The starting design was an antibody Fv set against a DUF3781 domain-containing protein from Chryseobacterium, its heavy chain lying across the target's strands and its light chain reaching a helix. All structures and binding effects here were computed, not measured, and may be mistaken.

Target: MKKNSNTSPELIALTGKTKKEIISILGNKYSENPEGSMIYATRIFFTTKKMFIIFNDHDIVEIVYTE

Starting design: VH: QVQLVQSGAEVKKPGASVKVSCKASGYKRSNRLINWVRQAPGQGLEWMGWIIASIGPTDYAQKVQGRVTMTADTSTSTAYMDLRSLRSDDTAVYYCARGRARNGGFALDVWGQGTTVTVSS VL: DIVMTQTPLSLSVTPGQPASISCKSSQSLLNIKGVNLLYWYLQKPGQPPQLLIYEASNRASGVPDRFSGSGSGTDFTLKISRVEAEDVGIYYCMQSLGMLATFGQGTKVEIK

Computed backbone of the complex, before any changes:
């Protein structure tokens, strides 16, 4: 499985944004884990690919990781 | 105030495994890009890899790929580094360090106290 | 792997005098956002390393302004404008391009 964390222009562009800004860009169809990371899911055939939006202690996106 | 506290010193024989722990405290929201860095006696720093503790993904330095497993337990805020098939040249101080990710890279801005691992017959 | 080469490997400085450490990478550390992913650390005797400079030129919190970083691409410099006794230790550069890291071999700074 290929790893993609903060390495592509699109993923790097999402770092440094607030939750509101992420919702403005990616929409409001997301779930949250207990630590407050946002999870966007995209279905490809019978496989779900997830994008994780991980915030720092100042509520700013620090890491974006895709499966 | 973020702190990383590591498990105590280990003495091992060649061929054994070692598992070092790193407990994090002082986080409001847990971004835990936990890195592992080792330093052989009298030598420089060698990066071993990281784990994104909150979700589990890892990346390892090529030199240790295949012998290392990094894990995390979010319920205890503890990261682990398991190094297998130990050799005498694995003798080193092992550090955990918090990665602060920014602009597609990371800085290591908080370091644990280090764990001495000695591998000798 | 990106190779990081430091010069000199050892430096003996009269207190109050400047010091300069070079770090060269085998490939450009300038990423697609125009940021140099280059970092400096100091390891004082008997201590873990500590972050001094991030992204080539930004001082970490609590780091005195006598420390400065400069450079771009493949060539980077750490300068200490006036070396003090507490600056003794080993200085390392590190790169983190592609979320992978390598360190330079270190520069030992001592007072003569």
């Amino acid at each position: 499985m290929k790893k993609n964390s903060n390495t592509s222009p699109e993923l790097i562009a999402l770092t440094g944004k607030t939750k509101k800004e992420i919702i403005s860009i990616l929409g409001n169809k997301y779930s949250e884990n207990p630590e407050g990371s946002m999870i966007y899911a995209t279905r490809i055939f019978f496989t779900t690919k997830k994008m994780f939006i991980i915030f720092n202690d100042h509520d700013i996106v620090e890491i974006v990781y895709t499966e | 105030q973020v702190q990383l506290v590591q498990s105590g010193a280990e003495v091992k024989k060649p061929g054994a495994s070692v598992k070092v722990s790193c407990k994090a405290s002082g986080y409001k929201r847990s971004n835990r890009l936990i890195n592992w860095v080792r330093q052989a006696p009298g030598q420089g720093l060698e990066w071993m890899g990281w784990i994104i503790a909150s979700i589990g993904p890892t990346d390892y330095a090529q030199k240790v790929q295949g012998r290392v497993t990094m894990t995390a337990d979010t319920s205890t805020s503890t990261a682990y580094m398991d190094l297998r098939s130990l050799r005498s040249d694995d003798t080193a101080v092992y550090y955990c360090a918090r990665g602060r990710a920014r602009n597609g890279g990371f800085a290591l801005d908080v370091w644990g106290q280090g764990t001495t691992v000695t591998v000798s017959s | 792997d990106i190779v990081m080469t430091q010069t000199p490997l050892s430096l003996s400085v009269t207190p109050g005098q400047p010091a300069s450490i070079s770090c060269k990478s085998s490939q450009s550390l300038l990423n697609i956002k125009g940021v140099n992913l280059l970092y400096w650390y100091l390891q004082k005797p008997g201590q873990p390393p500590q972050l001094l400079i991030y992204e080539a030129s930004n001082r970490a919190s609590g780091v005195p302004d006598r420390f400065s970083g400069s450079g771009s691409g493949t060539d980077f410099t750490l300068k200490i404008s006036r070396v003090e006794a507490e600056d003794v230790g080993i200085y390392y550069c590190m790169q983190s391009l592609g979320m992978l890291a390598t360190f330079g071999q270190g520069t030992k700074v001592e007072i003569k």

H: and L: mark the binder's heavy and light chains, each numbered sequentially; unprefixed residues are the target's. CDR-H1 met the acidic D57 and D59, CDR-H2 covered the hydrophobic F52, I54 and Y65, CDR-H3 rested on E62 and I63, and CDR-L1 touched P9 and I12.

## Mutant 1

H:S30→H/H:I52→Y replaced a serine grazing E35 and an isoleucine lying on Y65. Relative to the starting design, the pair seemed to disfavor complex formation in the model. The histidine found no steady partner, while the tyrosine reached I54, I63 and E62. Its bulk may have caused the accompanying shift in pose.

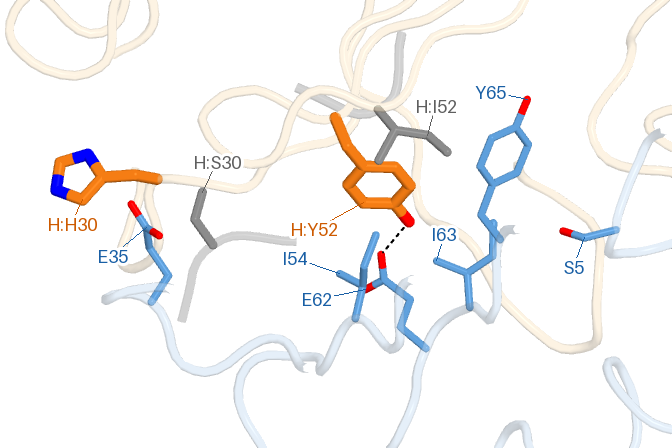
H:I52→Y and H:S30→H with E35, I54, E62 and Y65, showing old side chains in gray, new ones in orange and target residues in blue. Dashes in these pictures mark polar contacts in a single prediction; the description keeps to bonds found in a majority of the models.

## Mutant 2

H:R29→T/H:L33→Y/L:I32→F changed an arginine salt-bridged to D59, a leucine brushing I63 and an isoleucine on the helix. Bearing these swaps, the binder was predicted to bind about as strongly, and they were not kept. The tyrosine's hydrogen bond to S5 perhaps offset the arginine's lost contacts.

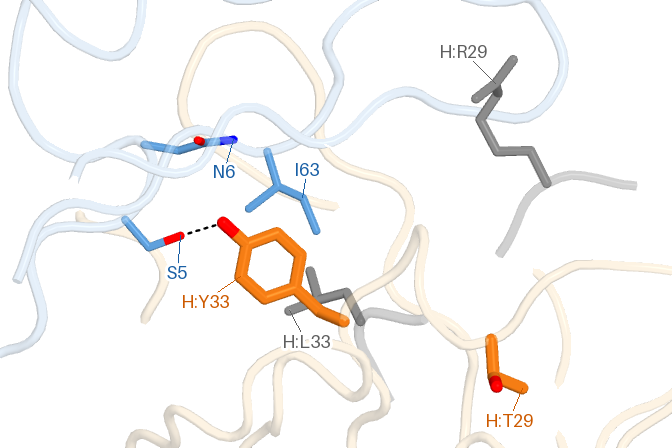
H:R29→T and H:L33→Y with S5, N6 and I63, the old binder laid onto the new pose.

## Mutant 3

H:P57→K/H:G104→V/L:I32→V altered a proline on Y65, a glycine near N6 and I12, and the isoleucine on P9 and I12. According to the model, they likely enhanced binding, and this mutant became the incumbent. The lysine lay along F52 and Y65 and paired with E67, while both valines touched I12. Lysine plausibly suited this spot, offering hydrocarbon to the rings and charge to the acid.

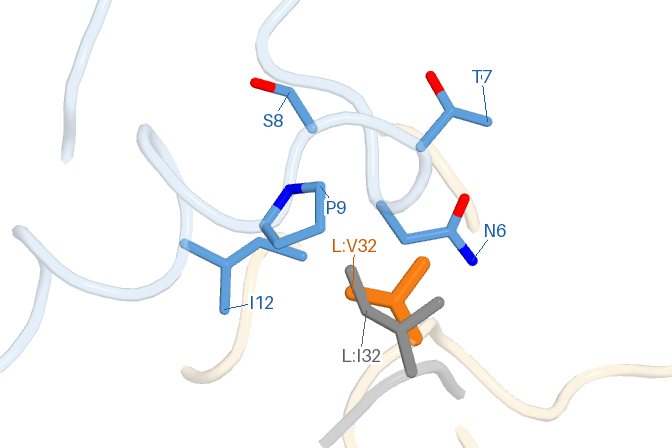
L:I32→V with T7, P9 and I12.

## Mutant 4

H:S30→L/H:A101→E replaced the serine near E35 and an alanine nestled against E62 and I63. Together they gave a severely compromised predicted affinity. The leucine made no lasting contact, and H:101 lost its backbone hydrogen bond to E62, probably through repulsion between the carboxylates.

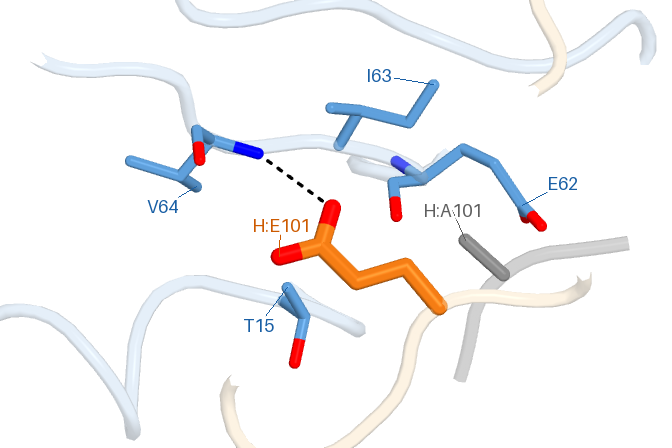
H:A101→E with E62, I63 and V64.

## Mutant 5

H:L33→H/L:G98→L changed a leucine on I63 and a glycine skimming N4. Against the incumbent, they appeared to disfavor the modelled complex. The histidine still met I63 and the new leucine reached T7, so the contacts offered no clear explanation.

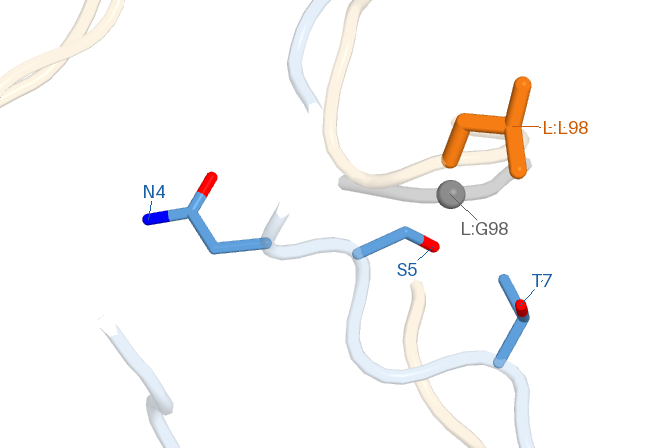
L:G98→L with N4, S5 and T7.

## Mutant 6

H:V104→G/L:K33→V exchanged two residues resting on I12. So altered, the binder was expected to bind more strongly, and it became the incumbent. The restored glycine hardly reached the target, while L:V33 kept the I12 contact. A small nonpolar group may have matched that isoleucine better than lysine did.

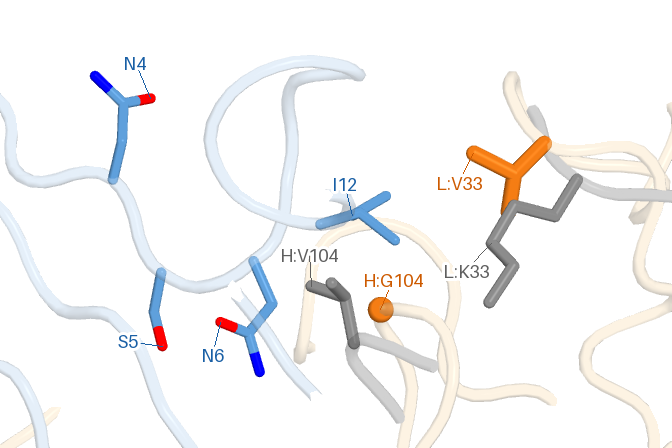
H:V104→G and L:K33→V with N6 and I12.

## Mutant 7

H:N31→K/H:I52→F/H:I55→Q replaced an unengaged asparagine and two isoleucines that together covered F52, I54, I63 and Y65. From what the model said, binding likely diminished greatly. No reliable pose emerged, so disruption of the hydrophobic patch remained a guess.

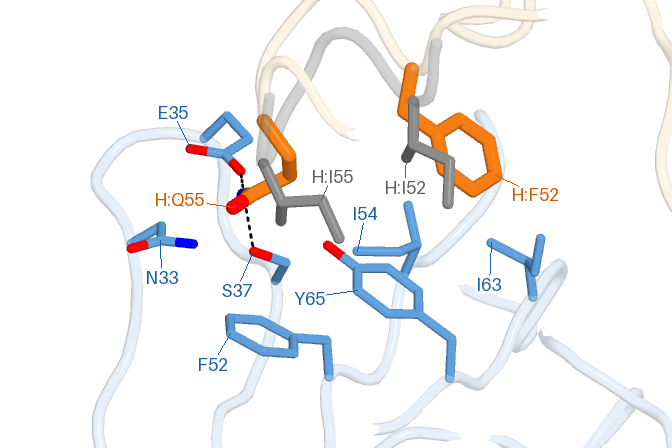
H:I55→Q and H:I52→F with F52, I54, I63 and Y65.

## Mutant 8

H:R32→G/H:S54→N/H:I55→V changed an arginine grazing D57, a serine touching N33 and E35, and the isoleucine spanning F52, I54 and Y65. Introduced together, they badly compromised the computed affinity. The glycine had no steady partner and the asparagine stayed on E35. The valine reached only Y65, apparently too short to span the patch.

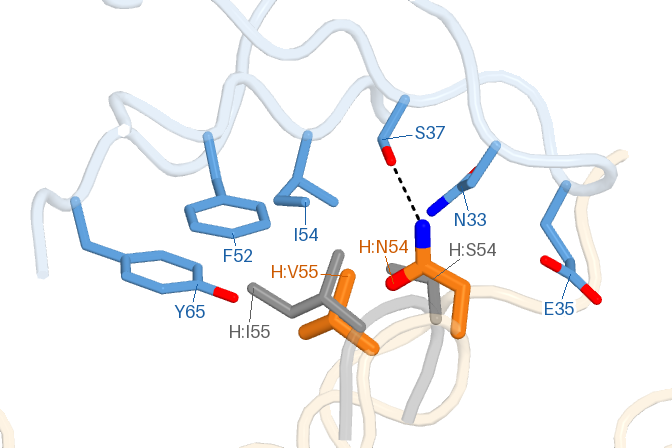
H:I55→V and H:S54→N with E35, F52, I54 and Y65.

## Mutant 9

H:N31→M/H:A101→V replaced the unengaged asparagine and the alanine on E62 and I63. Relative to the incumbent, the swaps were predicted to favor complex formation, and both were carried forward. The methionine stayed free of the target, the valine preserved the alanine's contacts, and H:R32 gained a salt bridge to E62. Fuller packing or that bridge could have contributed.

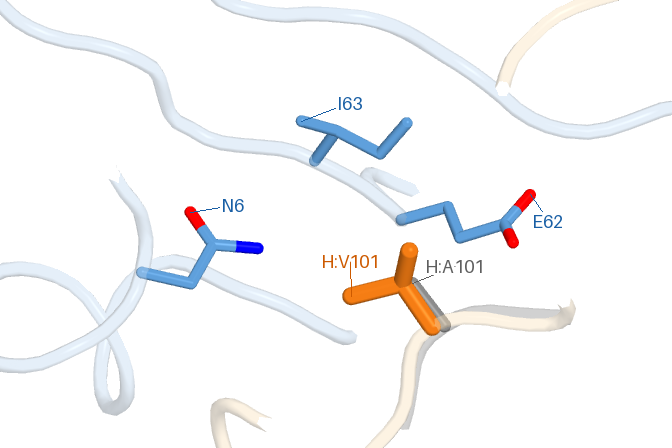
H:A101→V with N6, E62 and I63.

## Mutant 10

H:S54→Y/L:V33→Y enlarged the serine at N33 and E35 and the valine on P9 and I12. Bearing both tyrosines, the binder was predicted to bind far less strongly. Those contacts survived, and L:Y33 added a hydrogen bond to the S8 backbone. Crowding was possible, but the contacts did not explain so large a loss.

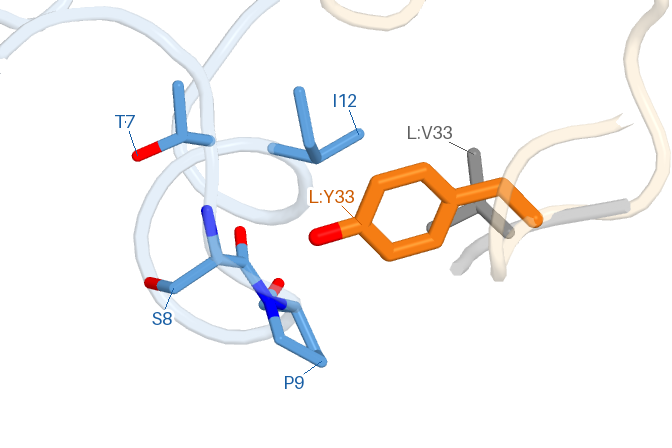
L:V33→Y with S8, P9 and I12.

## Mutant 11

H:R29→I/H:G104→I replaced the arginine engaging F55, N56, D57 and D59 and the glycine near T7 and I12. The model indicated that binding likely fell sharply. H:I104 touched T7 and I12, but H:I29 held nothing and H:K28 let go of D57. Since mutant 2 had tolerated losing the arginine, wider loop disturbance or bulk at H:104 may have mattered.

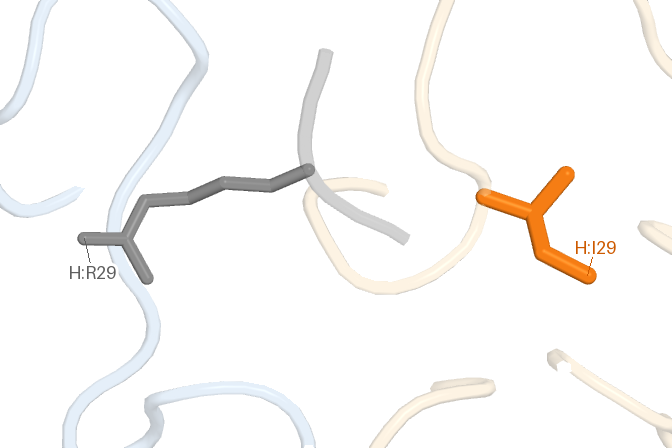
H:R29→I, the old binder laid onto the new pose, with no target residue near enough to draw.

## Mutant 12

H:I55→K/H:V101→H/L:V33→Y changed aliphatic residues on the F52 patch, I63 and the helix, respectively. The resulting predicted affinity was heavily compromised. The binder could not be placed with confidence; forcing a charge onto the hydrophobic patch was one possible cause.

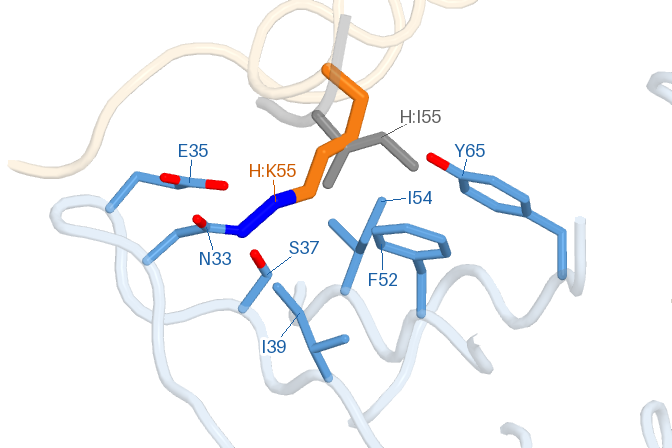
H:I55→K with F52, I54 and Y65.

## Mutant 13

H:R32→L/L:G98→N replaced an arginine bridging D57 and E62 and a glycine skirting K2 and T7. Modelled complex formation seemed essentially unaffected, and the incumbent stood. The leucine lay against N56, E62 and I63, while H:R100 took up a salt bridge to E62, perhaps compensating.

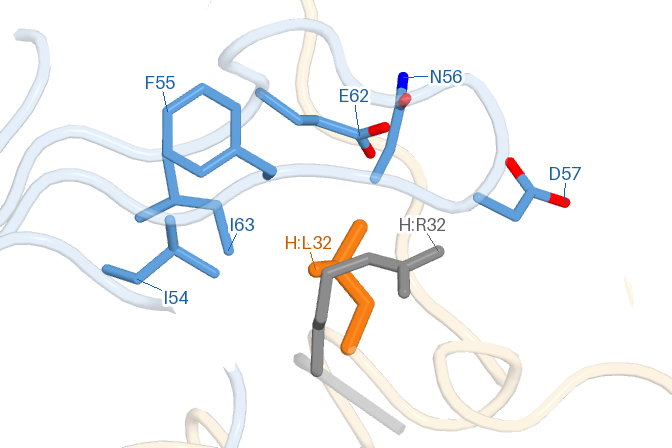
H:R32→L with N56, D57, E62 and I63.

## Mutant 14

H:G26→K/H:V101→D changed a glycine near D57 and the valine on E62 and I63. With these swaps, the binder was expected to bind much more weakly. The lysine found no stable contact, and H:101 lost its backbone bond to E62. As in mutant 4, an acid there suggested charge repulsion.

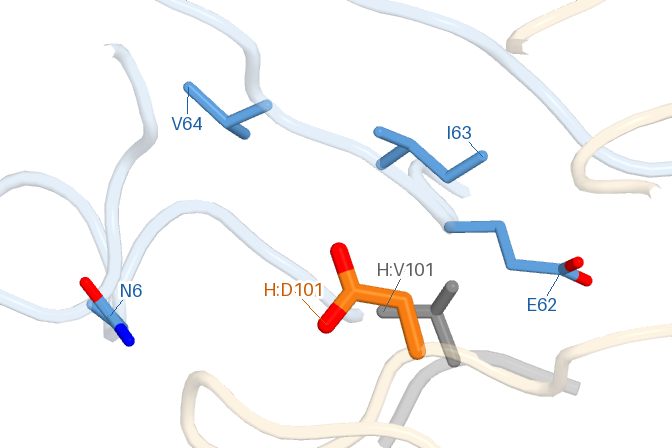
H:V101→D with E62, I63 and V64.

## Mutant 15

H:R32→P/L:V33→K replaced the arginine between D57 and E62 and the valine on P9 and I12. By the model's account, they likely diminished binding. The lysine kept only I12, and proline, unlike the earlier leucine, offered no packing in place of the salt bridges. Either loss could have been responsible.

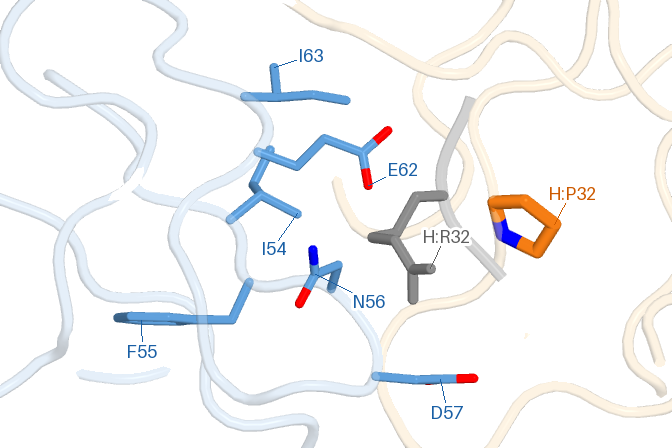
H:R32→P with I54, N56, D57 and E62.

## Mutant 16

H:Y27→E/H:I55→V changed a tyrosine brushing D57 and the isoleucine on F52, I54 and Y65. Introduced into the binder, they lowered the computed affinity. The glutamate brought like charge close to D57, and valine again reached just one patch residue, this time F52. Both plausibly carried a cost.

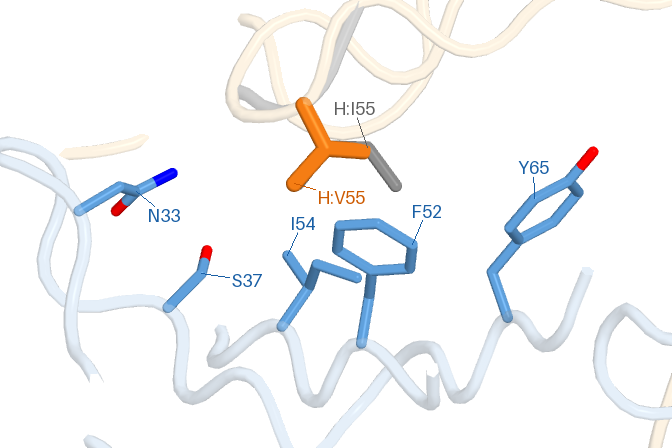
H:I55→V with F52, I54 and Y65.

## Mutant 17

H:S54→L/H:V101→H replaced the serine whose backbone bonded to N33 and the valine on E62 and I63. Compared with the incumbent, the pair was predicted to disfavor complex formation. The histidine added a hydrogen bond to the E62 backbone. The leucine gained I54 but lost the N33 bond, possibly a poor trade.

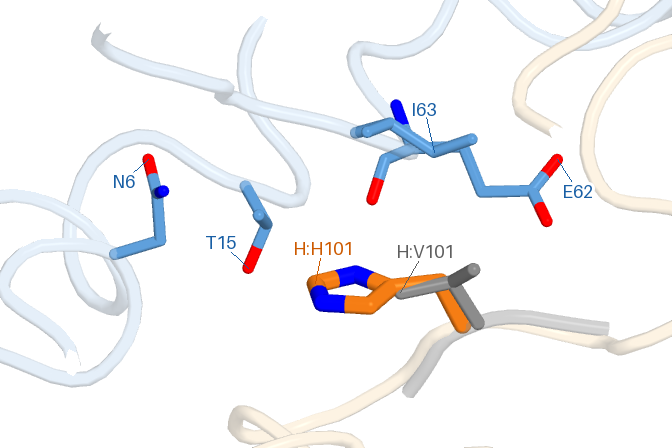
H:V101→H with E62 and I63.

## Mutant 18

H:K28→R/L:M99→L exchanged a lysine on D57 and a methionine grazing T7. Carrying both, the binder had roughly unchanged predicted strength, and the incumbent remained. The arginine added a salt bridge to D59 and the leucine settled on T7. The cost of shedding water may have cancelled the bridge's benefit.

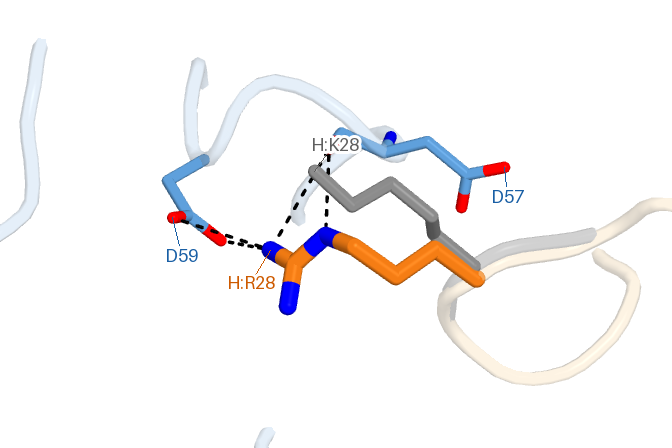
H:K28→R with D57 and D59.

## The final design and the target's preferences

Mutant 9 was the best design, predicted to bind far better than the start and with a confidently modelled interface. It carried H:N31→M/H:P57→K/H:A101→V/L:I32→V/L:K33→V.

Final design: VH: QVQLVQSGAEVKKPGASVKVSCKASGYKRSMRLINWVRQAPGQGLEWMGWIIASIGKTDYAQKVQGRVTMTADTSTSTAYMDLRSLRSDDTAVYYCARGRVRNGGFALDVWGQGTTVTVSS VL: DIVMTQTPLSLSVTPGQPASISCKSSQSLLNVVGVNLLYWYLQKPGQPPQLLIYEASNRASGVPDRFSGSGSGTDFTLKISRVEAEDVGIYYCMQSLGMLATFGQGTKVEIK

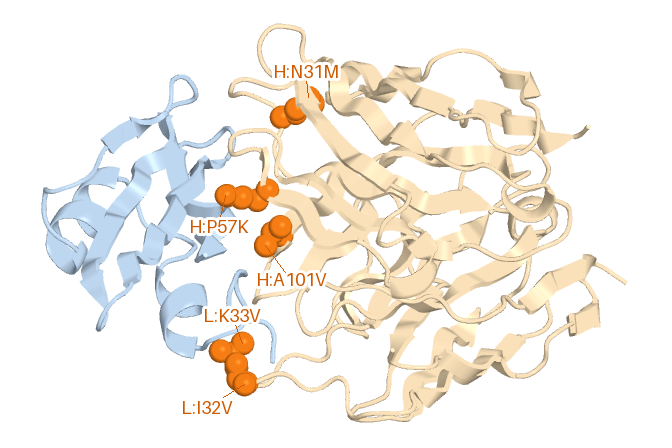
The final complex, with the target pale blue, the binder pale orange and side chains that differ from the start as orange spheres.

Because swaps always came in groups, each position's role remained an inference. The predictions favored aliphatic cover for F52, I54, I63 and Y65, supplied by isoleucines at H:52 and H:55 and by valine at H:101, whose backbone bonded to E62. Around that core they favored positive charges facing the target's acids: H:K57 at E67, H:R29 at D59, and H:R32 at D57 and E62, although each arginine could be spared when other contacts formed. Compact residues suited the edges, with serine at H:54 and valines at L:32 and L:33 against the helix.

The predictions disfavored designs with acids at H:101 or H:27, shorter or polar residues at H:55, larger ones at H:54, tyrosine at L:33, or glycine or proline at H:32. Added hydrogen bonds and salt bridges did not reliably improve predicted binding.